Substitutions in a minibinder designed against LptE

The target was LptE, a bacterial lipoprotein involved in assembling lipopolysaccharide at the outer membrane. The site comprised a strand, a loop and the helix that follows them. Every structure and binding outcome here came from computation, not experiment.

Target sequence: MLKINLLAIMVTILSSCGFHTPYTNSTINASITSNRNNIFANELQKHFNQNMHKILVIQVGTENQNQRTVSYTSSNEASSYTLNLNIPIKVFNHNKKLLLSKTFSANTYLNKIDAYQANRLQIEEGYQQLRRLIIRQLLRRLYKLNEN

Starting binder, 94 residues: DFSILNIPGDDGDDEDVAAAQALEQALLNGPQAGQLRQLQAQFKARNDALTNQFDRNVQGMSRAEQRRRFKVLLKQLRVLRKEYARQMRAIAAQ

Co-folded model of the target and the binder:
């Protein structure tokens, strides 16, 4: 449940029985291929069932993370950042036909925390938020590919 | 130009945050800017106290323990963000 009516519109748009989000317990199944230690691929894997018949193959490329300083203090030290995450993704059907090739992107804005460990962990949490956003984008796109 | 409104979170109150950010900018561009800057300084000090205490407390802990304690810190910072937004709205209502 979103903490707020996070998207009050989303509550009014819900068409699923029980008012669940569209991608919870997705009926679309896929296998994931990626380079070693791909955090996005590991997170994406959680949305699919390894024991089911696989309809799609999702090839996950290397995460491209970019942190840009966007404001400074009066002493010219960083005071805020934009985090950007780009993930090249290809989707194939069971016949190895390419259905989708797209780099998915998300970004967010963070105030720098002066405490070093808190700031590192804030940045890690920021990228994890971006992974969740991209997974949602990807799942919506997979629904469209599997429509009808 | 500190703003506590930008805290990463799992569910985010994106519409409430966007509205608060818009109000914050409007106040900074109006006659109540000085009052808002004083509020921002007060909340920056509280934010820094929490984050500095976190750094001291997690010295020498494993990365997994640091992440668990960071989730607690995030909850504390979100409470602080909500209080800041409430007091900012009170300034706007004057």
């Amino acid at each position: 449940m979103l903490k707020i009516n996070l998207l009050a519109i989303m509550v009014t748009i819900l068409s699923s029985c029980g008012f669940h989000t569209p991608y919870t317990n997705s009926t679309i199944n896929a296998s994931i291929t990626s380079n070693r230690n791909n955090i996005f691929a590991n997170e994406l894997q959680k949305h699919f069932n390894q024991n089911m018949h696989k309809i799609l193959v999702i090839q996950v490329g290397t995460e491209n993370q970019n942190q840009r300083t966007v404001s400074y203090t009066s002493s010219n030290e960083a005071s805020s950042y934009t985090l950007n995450l780009n993930i090249p993704i290809k989707v194939f059907n069971h016949n190895k036909k390419l259905l989708l090739s797209k780099t998915f992107s998300a970004n967010t804005y963070l105030n720098k925390i002066d405490a070093y460990q808190a700031n590192r962990l804030q940045i890690e949490e920021g990228y994890q938020q971006l992974r969740r956003l991209i997974i949602r984008q990807l799942l919506r796109r997979l629904y469209k590919l599997n429509e009808n | 130009d500190f703003s506590i409104l930008n805290i990463p979170g799992d569910d985010g109150d994106d519409e409430d945050v966007a509205a608060a950010q818009a109000l914050e900018q409007a106040l900074l561009n109006g006659p109540q800017a000085g009052q808002l800057r004083q509020l921002q300084a007060q909340f920056k000090a509280r934010n820094d106290a929490l984050t500095n205490q976190f750094d001291r407390n997690v010295q020498g802990m494993s990365r997994a323990e640091q992440r668990r304690r960071f989730k607690v810190l995030l909850k504390q910072l979100r409470v602080l963000r909500k209080e800041y937004a409430r007091q900012m709205r009170a300034i706007a209502a004057q």

Each trial altered the reference, meaning the best design so far, and was compared with it. All substitutions were in the binder.

Trial 1 put valine in place of Asn52 in helix 2 and aspartate in place of Gln66 in helix 3. For this variant, predicted affinity declined sharply. Position 52 still only grazed target Ala115. Gln66 had brushed target Gln117 and Leu121, whereas the aspartate formed a salt bridge with target Arg120 as the binder moved. These contacts did not explain the loss.

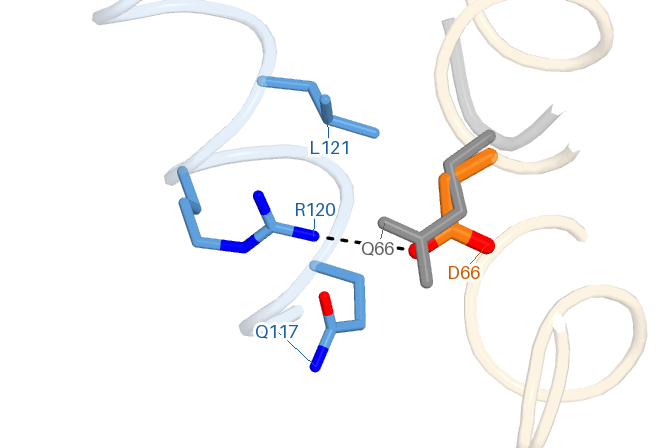
Aspartate in place of Gln66 near target Gln117, Arg120 and Leu121, with the old side chain gray, the new one orange and target residues blue. Dashes in these pictures mark polar contacts in a single prediction; only those that persist from model to model count as bonds in the text.

In trial 2, with leucine in place of Phe70 in helix 3, affinity was expected to decrease. The ring had rested against target Ala118, Leu121 and Gln122, but leucine retained only Leu121, and binder Phe54 lost contact with target Gln117. The smaller side chain probably covered too little of the target helix.

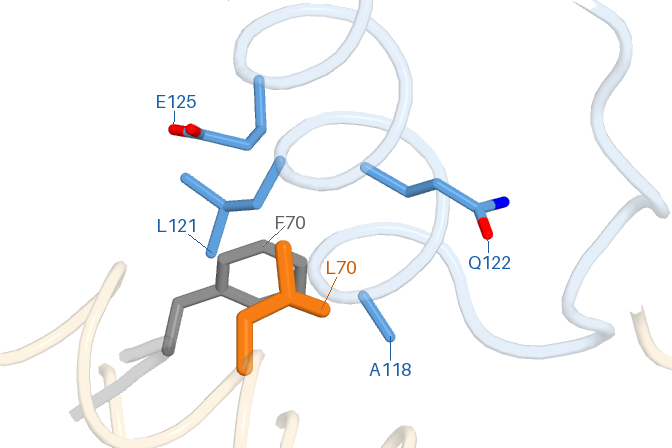
Leucine in place of Phe70, with target Ala118, Leu121, Gln122 and Glu125.

Trial 3, with isoleucine in place of both Thr51 in helix 2 and Gln66, came out far behind the reference in the predictions. Position 51 still lay against target Ile113, and Ile66 only brushed target Leu121. However, the binder moved, and its Asp55 lost a hydrogen bond to the backbone of target Tyr116 and its packing with Gln117. Either substitution might have unsettled that anchor.

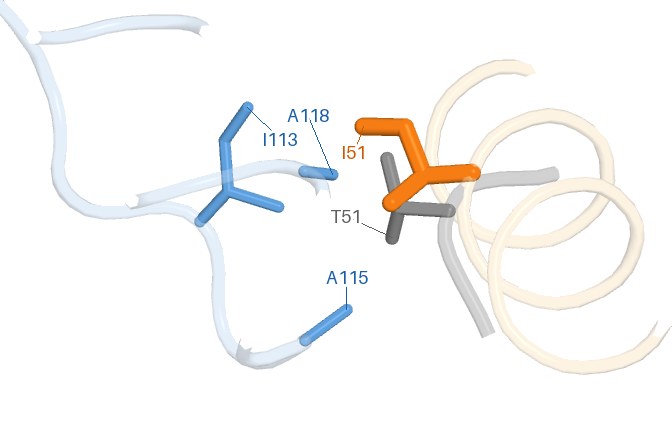
Isoleucine in place of Thr51, with target Ile113, Ala115 and Ala118.

Trial 4 placed leucine at Gln66 and phenylalanine at Leu73, both in helix 3, and computed affinity fell steeply. The original residues had lightly touched the target, Gln66 at Gln117 and Leu121, and Leu73 at Ala118. The variant could not be positioned reliably, so its contacts were unknown.

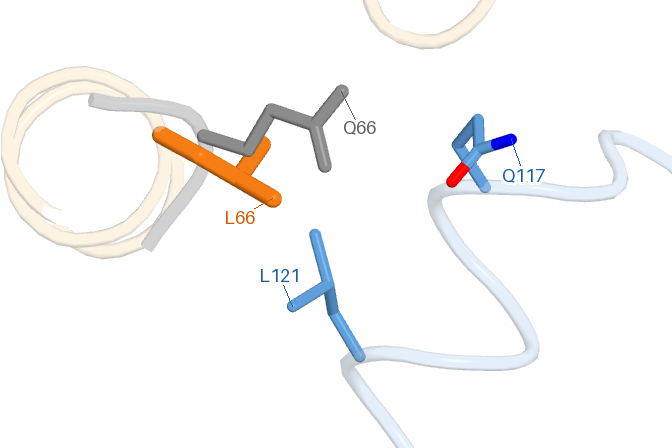
Leucine in place of Gln66, laid onto the earlier design's pose, with target Gln117 and Leu121.

With phenylalanine in place of Ile4 and aspartate in place of Gly12 in trial 5, affinity was expected to stay put. Neither position, both in the N-terminal loop, engaged the target consistently before or after. The reference was retained, as in every tie.

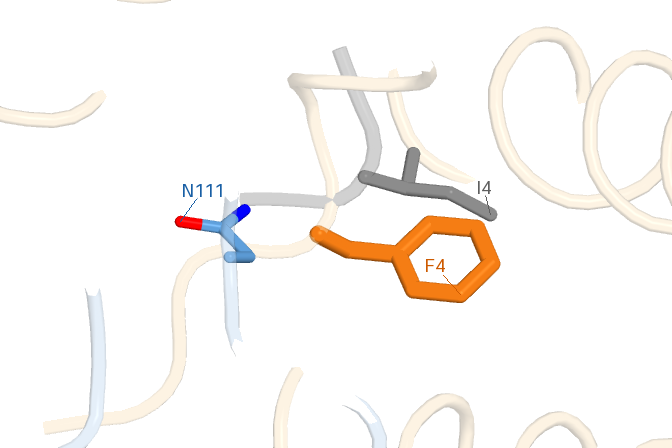
Phenylalanine in place of Ile4, with target Asn111.

Trial 6, glutamate in place of Asp13 in helix 1, was predicted to be about level with the reference. The charge was conserved, and neither side chain made lasting contact with the target.

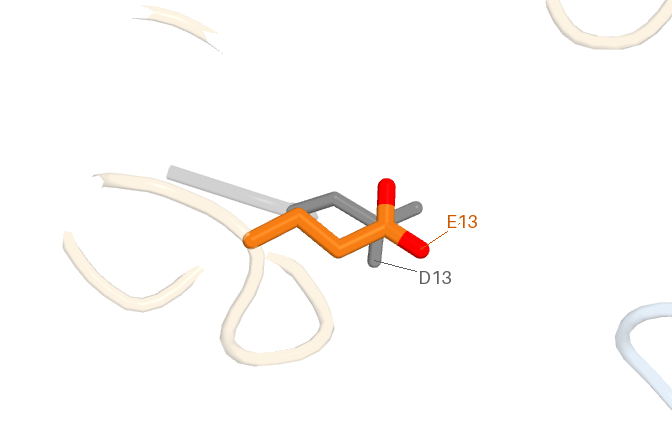
Glutamate in place of Asp13, with the old binder laid onto the new pose and no target residue close enough to draw.

For trial 7, with leucine in place of Ile4 and valine in place of Glu15 in helix 1, modelled affinity held steady. Both positions remained without stable contacts. The backbone of binder Gly9 gained a hydrogen bond to target Gln129, with no evident benefit.

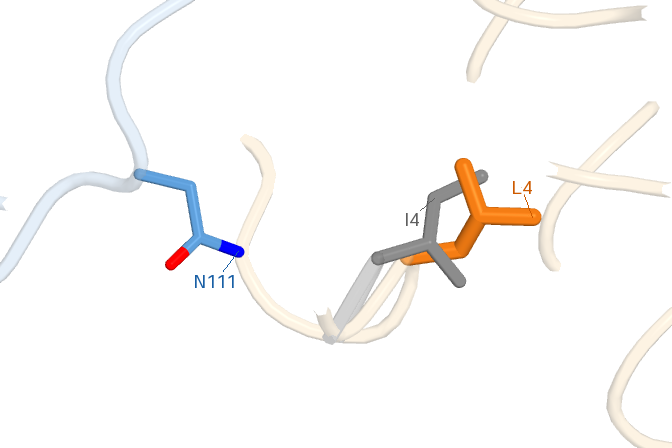
Leucine in place of Ile4, with target Asn111.

In trial 8, with methionine in place of Asn47 in helix 2 and glutamate in place of Arg63 in helix 3, affinity was expected to increase. Met47 grazed target Ile113, where asparagine had made no steady contact. Arg63 had formed a salt bridge with target Glu124 while lying near the similarly charged Arg120; glutamate reversed this, pairing with Arg120 and lying near Glu124. The trade may have helped because binder Arg67 already paired with Glu124. The binder also resettled, bringing its Phe2 against target Asn111, its Asn6 into backbone-to-backbone hydrogen bonding with Asn111, and its Pro8 against target Glu125. Neither substitution could be credited alone, and both were carried into the new reference.

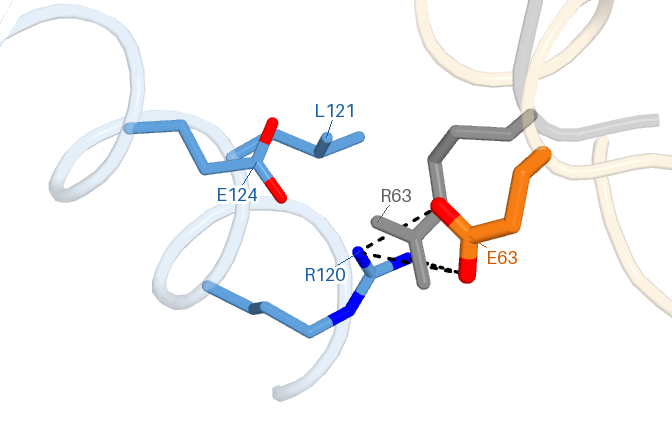
Glutamate in place of Arg63, with target Arg120, Leu121 and Glu124.

Trial 9, with lysine in place of Glu15 and phenylalanine in place of Leu73, was computed to fall behind the reference. Position 15 still had no stable partner, and position 73 lost its light touch on target Ala118. The binder's loop gained hydrogen bonds to target Gln129 and Arg132, but Phe2 and Asn6 lost contacts with the target strand at Tyr109 and Asn111, which may have mattered more.

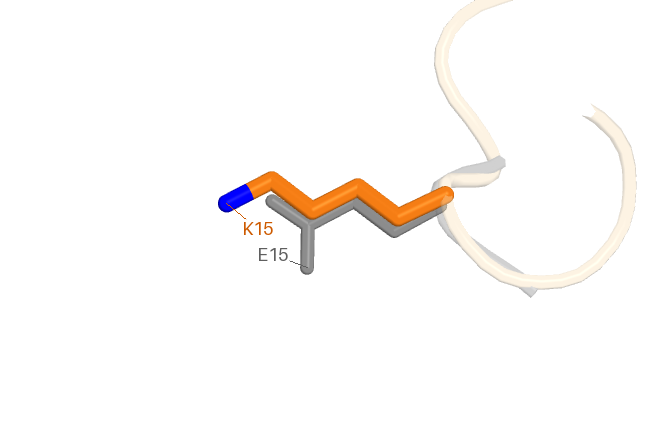
Lysine in place of Glu15, with the old binder laid onto the new pose and no target residue close enough to draw.

For trial 10, valine in place of Pro8 in the N-terminal loop, predicted affinity improved. Proline had lain against target Leu110, Gln122 and Glu125. Valine gave up Leu110, kept the others and added a hydrogen bond from its backbone to Gln122. Binder Asn6 and Ile7 also settled against target Asn111, and Ile7 against Ile113. Unlike proline, valine has a backbone NH and no ring constraining the chain, which plausibly let the loop fit more closely. This variant became the reference.

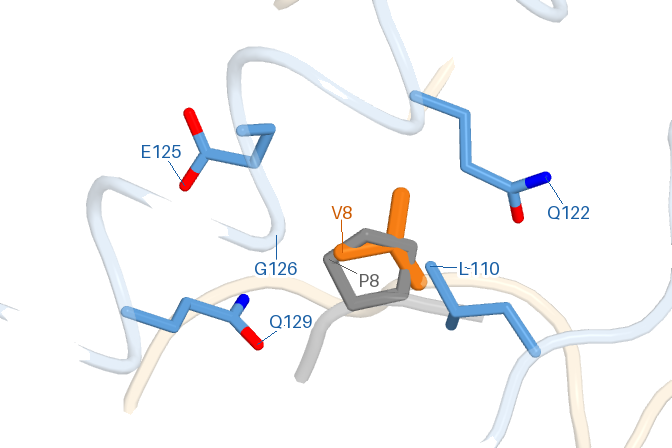
Valine in place of Pro8, with target Leu110, Gln122, Glu125 and Gln129.

With asparagine in place of the loop residue Asp11 in trial 11, affinity was expected to remain about the same. A salt bridge with target Arg132 gave way to a hydrogen bond and packing with that residue, suggesting that a neutral polar partner sufficed.

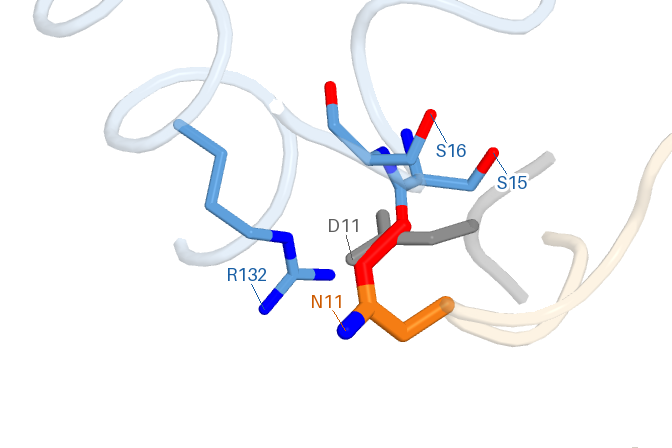
Asparagine in place of Asp11, with target Ser15, Ser16 and Arg132 and the old binder laid onto the new pose.

Trial 12, serine in place of Glu15, roughly matched the reference in the predictions. Neither residue held the target, and binder Val58 lost its contact with target Gln117 at no apparent cost.

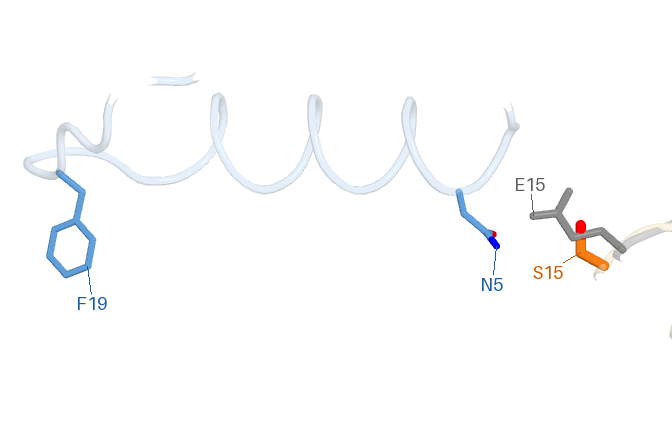
Serine in place of Glu15, with target Asn5 and Phe19.

For trial 13, with tyrosine in place of Phe2 and aspartate in place of Ser3, computed affinity was essentially unchanged. The ring at position 2 still rested on target Asn111, and position 3 still bonded to Asn111 through its backbone, which depends little on the side chain. Binder Asn6 rearranged its bonds but stayed on the target strand.

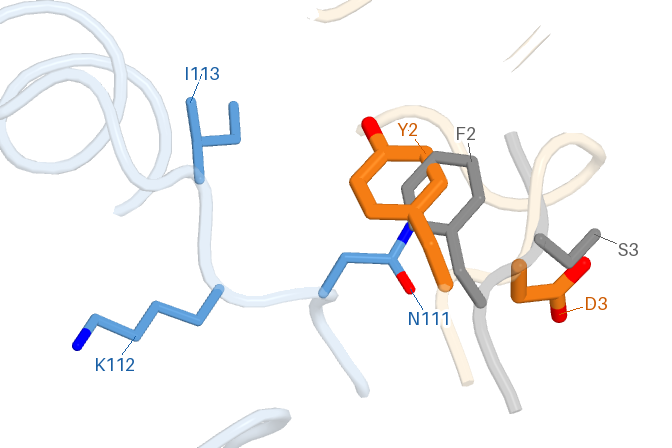
Tyrosine in place of Phe2 and aspartate in place of Ser3, with target Asn111, Lys112 and Ile113.

In trial 14, with serine in place of both Ile7 in the loop and Asp55 in helix 2, affinity was expected to drop greatly. Ser7 lost isoleucine's contacts with target Asn111 and Ile113, and the neighboring Asn6 and Val8 lost backbone hydrogen bonds. Asp55 had bonded to the backbone of target Tyr116, Gln117 and Ala118, at the start of the helix, where exposed NH groups suit a carboxylate. The shorter, neutral serine kept only the bonds to Gln117 and Ala118 and no longer packed with Ala115 or Gln117. Either change could have caused the loss.

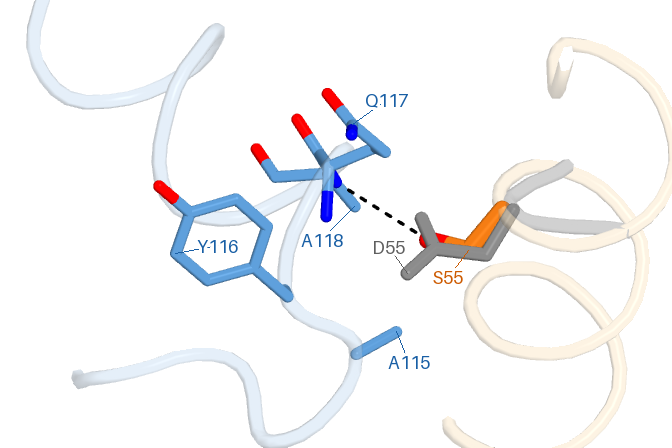
Serine in place of Asp55, with target Ala115, Tyr116, Gln117 and Ala118.

Trial 15, with glutamate in place of Ile7 and tyrosine in place of Asn52, was predicted to trail the reference. Tyr52 lay against target Asp114 and Ala115, where asparagine had only grazed Ala115. Glu7, however, left target Asn111 and Ile113 and merely brushed target Thr12, while binder Phe2 and Asn6 lost strand contacts. As with serine, a polar residue at position 7 may have loosened the loop, although neither was tried alone.

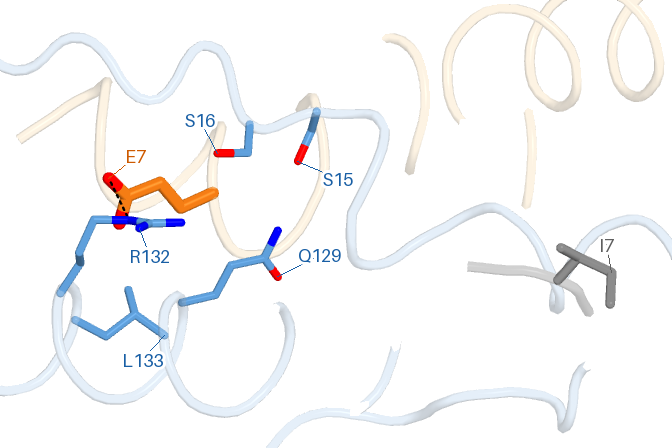
Glutamate in place of Ile7, with target Ser15, Ser16, Gln129, Arg132 and Leu133 and the old binder laid onto the new pose.

The best design was that of trial 10, carrying Val8, Met47 and Glu63. Its interface was modelled with confidence, and its predicted binding far exceeded that of the starting binder.

Final sequence: DFSILNIVGDDGDDEDVAAAQALEQALLNGPQAGQLRQLQAQFKARMDALTNQFDRNVQGMSEAEQRRRFKVLLKQLRVLRKEYARQMRAIAAQ

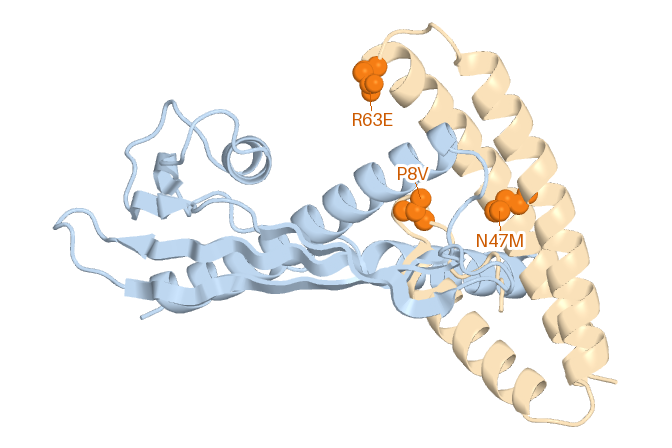
The final complex, with the target pale blue, the binder pale orange and side chains that differ from the start shown as orange spheres.

Overall, the predictions favored a binder that held both the target's strand and its helix. In the binder's loop, this meant an aromatic residue at position 2 and Asn6 against target Asn111, a hydrophobic residue at 7 against target Ile113, and valine over proline at 8, beside target Gln122. In the binder's helices, Met47 and Thr51 covered target Ile113, Asp55 capped the target helix, and the rings of Phe54 and Phe70 covered target Ala118 and Leu121. Binder Lys44, Glu63 and Arg67 supplied opposite charges to target Asp114, Arg120 and Glu124, respectively. Binder positions 4 and 11 to 13 tolerated the changes tried, and 15 accepted valine or serine.

The predictions argued against shrinking Phe70 to leucine. On the weaker evidence of paired substitutions, they also disfavored polar residues at 7, serine at 55, phenylalanine at 73 and replacement of Gln66, which hydrogen-bonded to target Arg120 in the final model.